The target is the transcriptional regulator MraZ from Acetobacteraceae.

Target sequence: MPASFRAALSRLGAEEIVLTPSRFGACIDVWPAPAYMAEVERRVEGLSQLSGEYQKIMRKLVSRIHTLRPDAEGRIVMPKELADKAGLDGEISFSGLGAFFQIWSAERLAEEEARLEAEDEGGDV

Starting binder sequence: SRLARVLGPTTYKQKLNKDPLEISRLIFEFHMLRAALFFYVQQAKKNGNADEKEVEEKSEETIDAIEALEEEIKQQ

Structure prediction before any mutation:
Amino acid sequence: MPASFRAALSRLGAEEIVLTPSRFGACIDVWPAPAYMAEVERRVEGLSQLSGEYQKIMRKLVSRIHTLRPDAEGRIVMPKELADKAGLDGEISFSGLGAFFQIWSAERLAEEEARLEAEDEGGDV
Amino acid sequence: SRLARVLGPTTYKQKLNKDPLEISRLIFEFHMLRAALFFYVQQAKKNGNADEKEVEEKSEETIDAIEALEEEIKQQ
Repeated sequence: MPASFRAALSRLGAEEIVLTPSRFGACIDVWPAPAYMAEVERRVEGLSQLSGEYQKIMRKLVSRIHTLRPDAEGRIVMPKELADKAGLDGEISFSGLGAFFQIWSAERLAEEEARLEAEDEGGDV
Repeated sequence: SRLARVLGPTTYKQKLNKDPLEISRLIFEFHMLRAALFFYVQQAKKNGNADEKEVEEKSEETIDAIEALEEEIKQQ
């Protein structure tokens, strides 16, 4: 129910949703806005706002985000730019990663998991 | 605990509607509430409010919503 979902998000201060490309565009990261802002804050912790490094990080993080608000119609439409970059078609997978989750093409996720398993086996040697 | 169960690992799959690129509201809302609750628990622990039972009690409505969404997803 949309009202129950919005009420739950509102109690957590998370009514706004941030979407950003991840892993060089292989998937989409989806965050509650306050969780994203905490991650940005952590990344720039200790940097002067006038420093080049601070400005580079902030431009990268700000210029790549898309925002959504839950609507009453029950539809969630992925921004085309993000979907195209992530190669979303056919079947997609949702993967929870704590304070955010990822949306992948199911094919790309299977390939990524296979690659990580190969690295794990090789790294154990 | 209820909290550890609702925040555990999950993966759900969905076939896309090609026009527009519509995503299942249930699956999206499920993951979104879990992420928001995870962040809330993280912040509570950072601020010294680390009693899992107390955090669970304050989160009860959100946990109920997550469980209800998961049940609906499983019925599809």

Every structure and outcome here is a computed prediction, with no measurement behind it.

## Variant 1

With A35F and T62Q, the binder scores far below the starting design, our first baseline. Binder Ala35, on helix 2, nestles against target Pro32, Ala99 and Phe100. Phenylalanine also reaches target Phe101, but binder Phe28, His31 and Met32 each lose a contact, suggesting that the ring crowds the helix. On helix 3, T62Q gives up only marginal contacts.

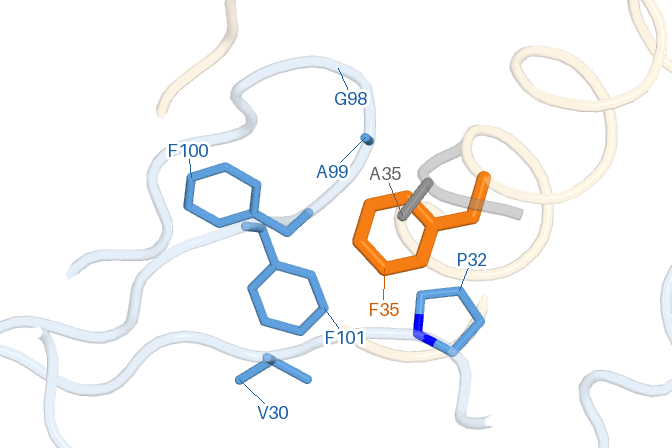
A35F, with the old side chain gray, the new one orange, and target residues including Pro32, Ala99 and Phe100 blue. Only one of the repeated predictions is pictured each time, with dashes for its possible hydrogen bonds; a bond that most other predictions lack is treated as absent in the text.

## Variant 2

F28Q, A35N and T62W are predicted to make binding far weaker. Binder Phe28, on helix 2, sits among target Ile17, Val30, Ile76 and Phe101, a hydrophobic cluster that glutamine largely abandons. That loss plausibly outweighs the new hydrogen bonds from binder Asn35 to the target backbone and the tryptophan's contacts with target Ala8 and Leu12.

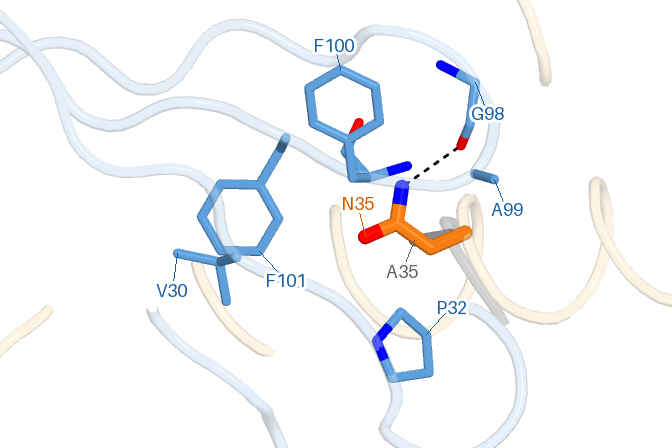
A35N beside target Pro32, Gly98, Ala99 and Phe100.

## Variant 3

A36L and L37K, both on helix 2, score about level with the baseline. Leucine meets the same target residues as alanine did, Leu12 and Pro32, so its extra bulk finds no new partner. Lysine gives up only a glancing contact with target Leu12.

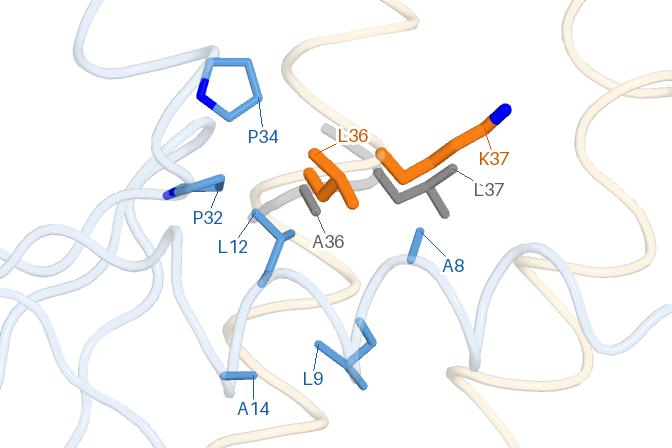
A36L and L37K near target Leu12 and Pro32.

## Variant 4

K13M and A65V leave predicted binding essentially unchanged. On the binder's strand, methionine keeps lysine's contacts with target Glu91 and Ser93 and adds Ala106, while the valine on helix 3 reaches target Ser4. The added contacts bring no evident benefit.

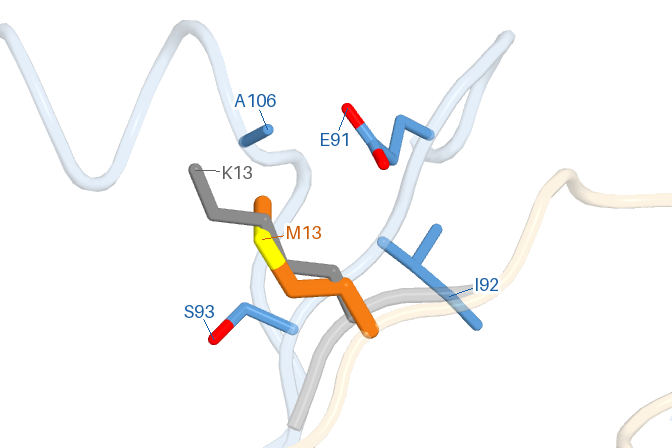
K13M with target Glu91, Ser93 and Ala106.

## Variant 5

The M32L and T62I variant is expected to bind about as well as the baseline. On helix 2, leucine retains most of methionine's hydrophobic neighbours but loses target Trp31. Isoleucine settles against target Ala8 and Leu12, which threonine only brushed. A loss and a gain may be cancelling.

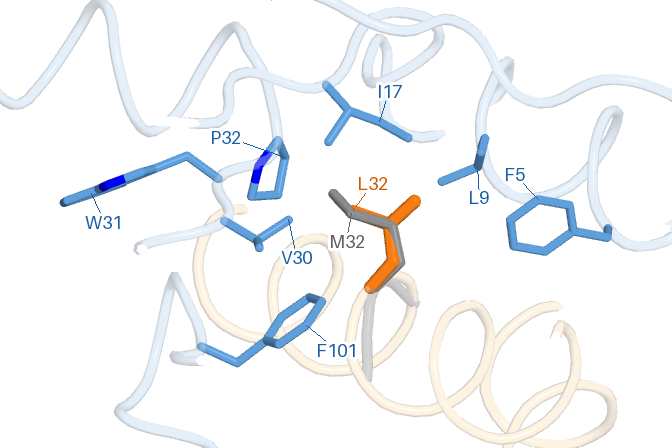
M32L among target Phe5, Leu9, Ile17, Trp31 and Phe101.

## Variant 6

F28M, H31I and L37K together score far below the baseline. Methionine keeps target Ile76 and Phe101 but loses Ile17 and Val30, whereas the other two positions keep their partners. As in variant 2, the likeliest explanation is that the target's hydrophobic cluster needs the broad ring of binder Phe28.

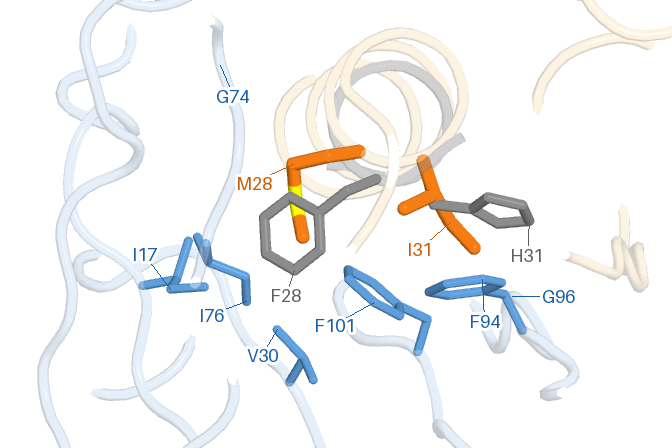
F28M and H31I with target Ile17, Val30, Ile76, Phe94 and Phe101.

## Variant 7

With E29I, H31W and L37W on helix 2, the design is expected to be a weaker binder. Binder Trp31 adds target Gly96 to histidine's contacts, and binder Trp37 leans on target Leu12. However, binder positions 29, 32 and 33 all lose target Phe5, which hints at a poorer fit between the helices.

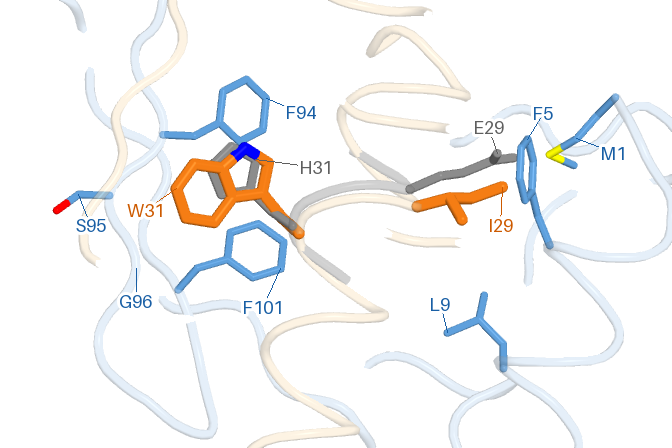
H31W and E29I near target Phe5, Leu9, Phe94 and Phe101.

## Variant 8

K13F, A35Y and Y40M score below the baseline. Phenylalanine adds target Ala106, and methionine lets go of target Leu12. The new tyrosine reaches target Ala14 and Ala35 but loses Phe100, while binder Phe28 and His31 shed contacts. Again, a ring at position 35 seems to unsettle its neighbours.

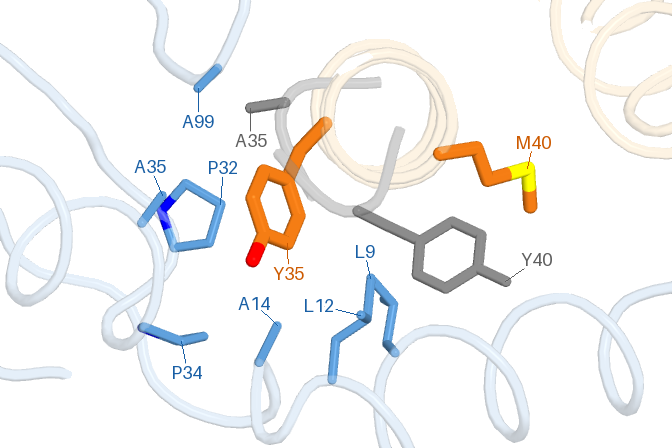
A35Y and Y40M with target Leu12, Ala14, Pro32 and Ala99.

## Variant 9

The H31F and M32I variant is predicted to bind more tightly and becomes the baseline. Binder Phe31 keeps histidine's contacts with target Phe94 and Phe101 and extends to Ser95 and Gly96. Isoleucine loses target Leu9 and Trp31 but holds Phe5, Ile17, Pro32 and Phe101. A nonpolar ring probably suits this aromatic surface better than histidine, although neither mutation is tested alone.

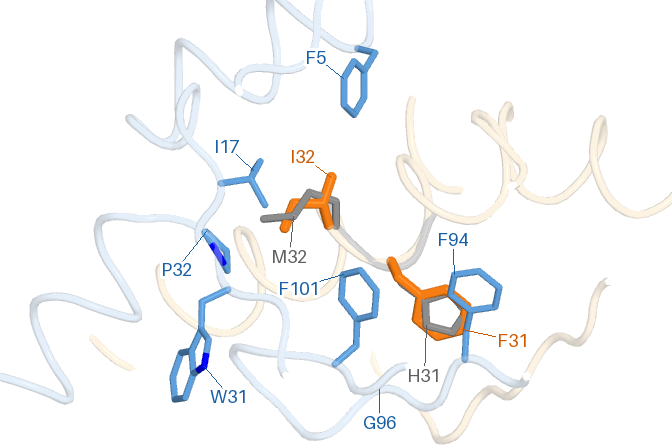
M32I and H31F with target Phe5, Ile17, Phe94 and Phe101.

## Variant 10

Adding N17G, E22L and T62I gives a design that scores above the baseline, and all three carry forward. In the binder's loop, position 17 has no lasting target contact before or after, though glycine may ease a turn. Leucine only grazes target Arg75, where glutamate rested. Binder Ile62 adds target Leu12 alongside Ala8, but T62I also appeared in the neutral variant 5, so the source of the gain is uncertain.

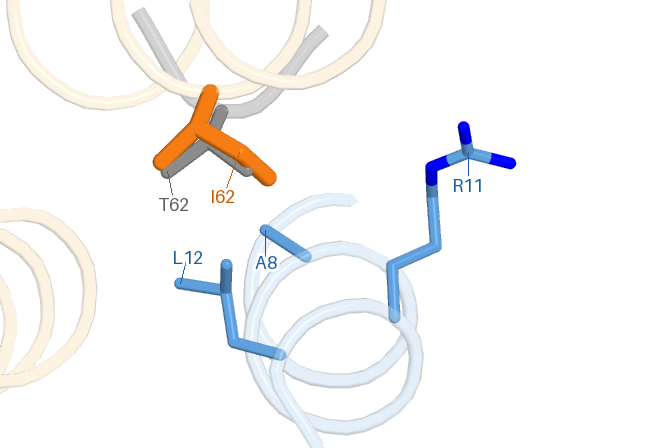
T62I beside target Ala8, Arg11 and Leu12.

## Variant 11

Weaker binding is predicted for Q14V, L21M and L69Y. Valine and methionine preserve the backbone hydrogen bonds to target Ile92 and Met78, while the tyrosine on helix 3 leaves target Met1 and only skims Phe5. Binder Ile23 and Arg25 also lose packing against target Ile76 and Gly74, respectively, so the cost may be spread over several sites.

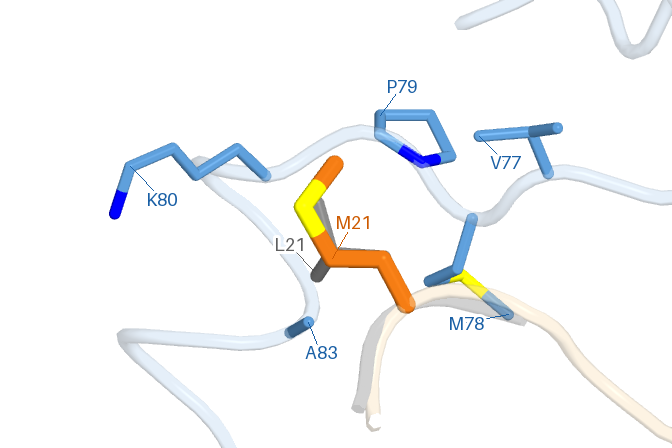
L21M near target Met78 and Lys80.

## Variant 12

Y12F and K58R score about the same as the baseline. Binder position 12 pairs with target Phe94 through its backbone, which presumably makes the hydroxyl dispensable. The arginine on helix 3 gains only a faint contact with target Arg11.

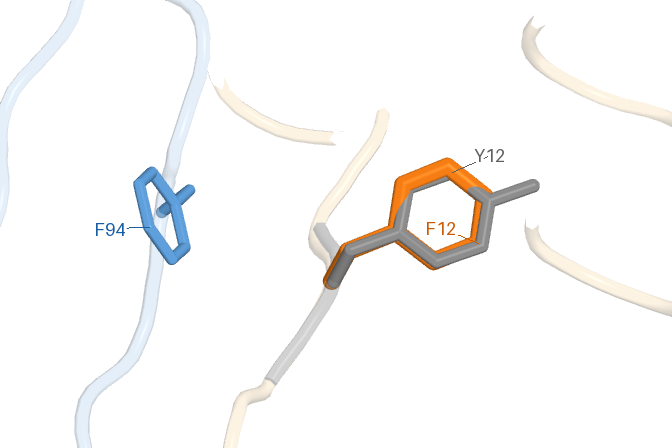
Y12F beside target Phe94.

## Variant 13

Q14F and I23L yield what is expected to be a weaker binder. Phenylalanine keeps the strand pairing with target Ile92 and adds Phe94. In the loop, leucine retains target Met78 but loses Phe94 and Ile76, including the backbone hydrogen bond to the latter. Isoleucine's branching may be what seats this loop.

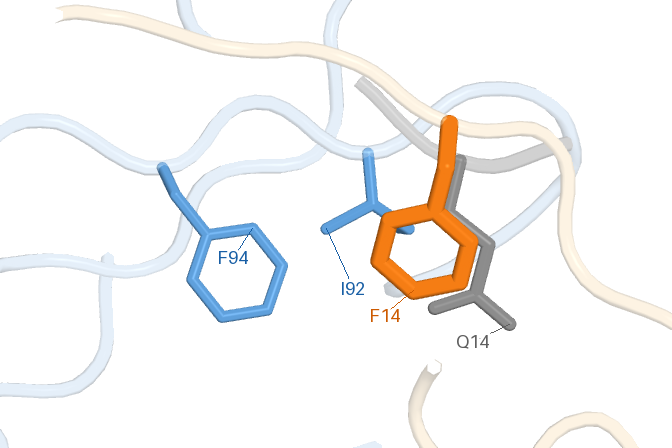
Q14F with target Ile92 and Phe94.

## Variant 14

With L16V and E29Y, the design is predicted to bind more weakly. The shorter valine keeps the loop's hydrogen bond to target Gly90 but no longer reaches Leu88. Tyrosine trades target Phe5 for Leu9, Pro70 and Gly74, and binder Ile32 loses target Phe5 too, echoing variant 7. Either mutation could be responsible.

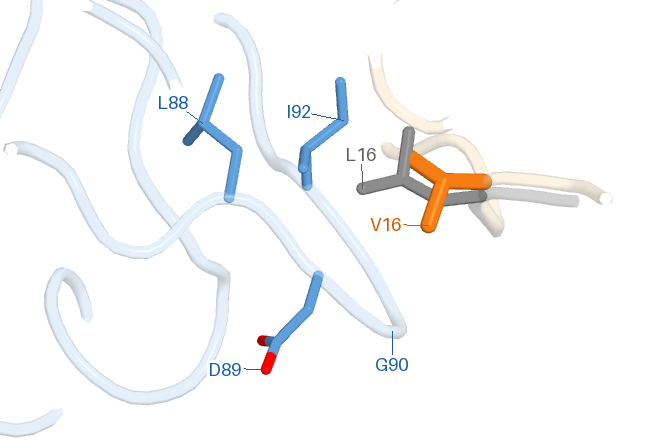
L16V among target Leu88, Asp89, Gly90 and Ile92.

## Variant 15

L22Y, E61D and E72A make no clear difference to predicted binding. Tyrosine lies against target Arg75, aspartate preserves the salt bridge to target Arg11 with less packing, and alanine drops a slight contact with target Met1. Nearby loop contacts are both gained and lost, perhaps in balance.

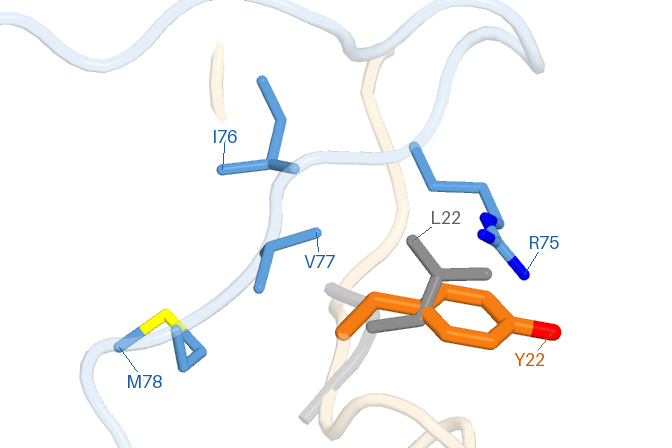
L22Y near target Arg75, Ile76 and Val77.

## Variant 16

Y12M and E72K score on a par with the baseline. The backbone hydrogen bond to target Phe94 survives without a ring at binder position 12. Lysine, like glutamate, only brushes target Met1, which may explain why reversing the charge is tolerated.

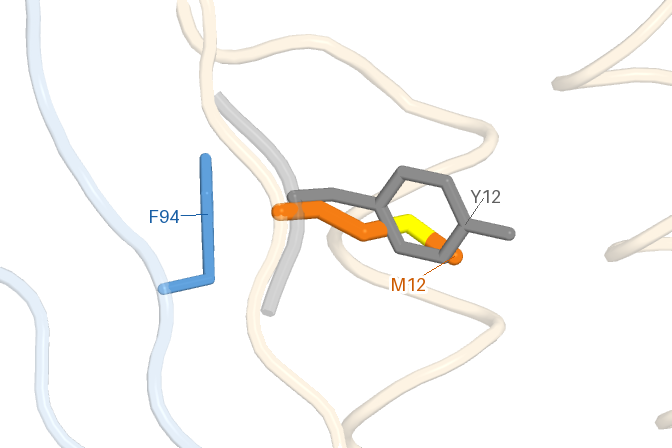
Y12M beside target Phe94.

## What MraZ wants from a binder

The best design is variant 10, which carries N17G, E22L, H31F, M32I and T62I. It scores far above the start, with a confidently predicted interface.

Final sequence: SRLARVLGPTTYKQKLGKDPLLISRLIFEFFILRAALFFYVQQAKKNGNADEKEVEEKSEEIIDAIEALEEEIKQQ

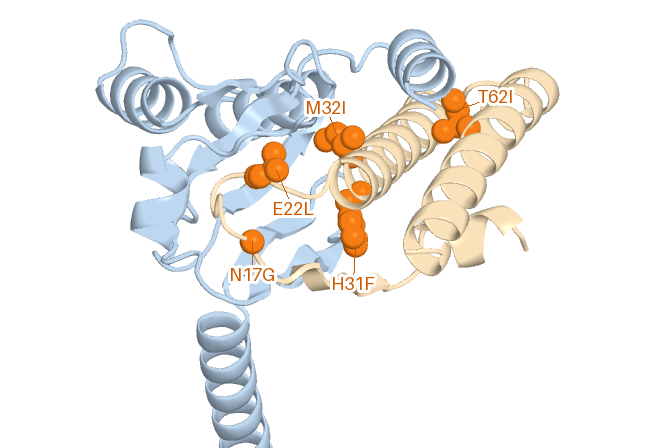
The final complex, with the target pale blue, the binder pale orange and the mutated side chains as orange spheres.

The predictions favor a closely fitted hydrophobic face on the binder's helix 2: Phe28 in the cluster around target Ile17 and Val30, Phe31 against target Phe94 and Phe101, an aliphatic residue such as isoleucine at 32, and a small alanine at 35. On helix 3, they are consistent with an acidic residue at 61 for target Arg11 and isoleucine at 62 for target Ala8 and Leu12.

Backbone hydrogen bonds supply much of the rest, from binder positions 10, 12, 14, 16, 21 and 23. Side chains at binder 12, 13 and 72 appear forgiving, whereas the models favor keeping binder Gln14, Leu16, Ile23 and Glu29.

The changes to avoid are replacing the ring at binder 28 with a flexible chain, enlarging 35, and drawing helix 2 away from target Phe5. Because every variant combines mutations, these preferences for individual positions remain inferences.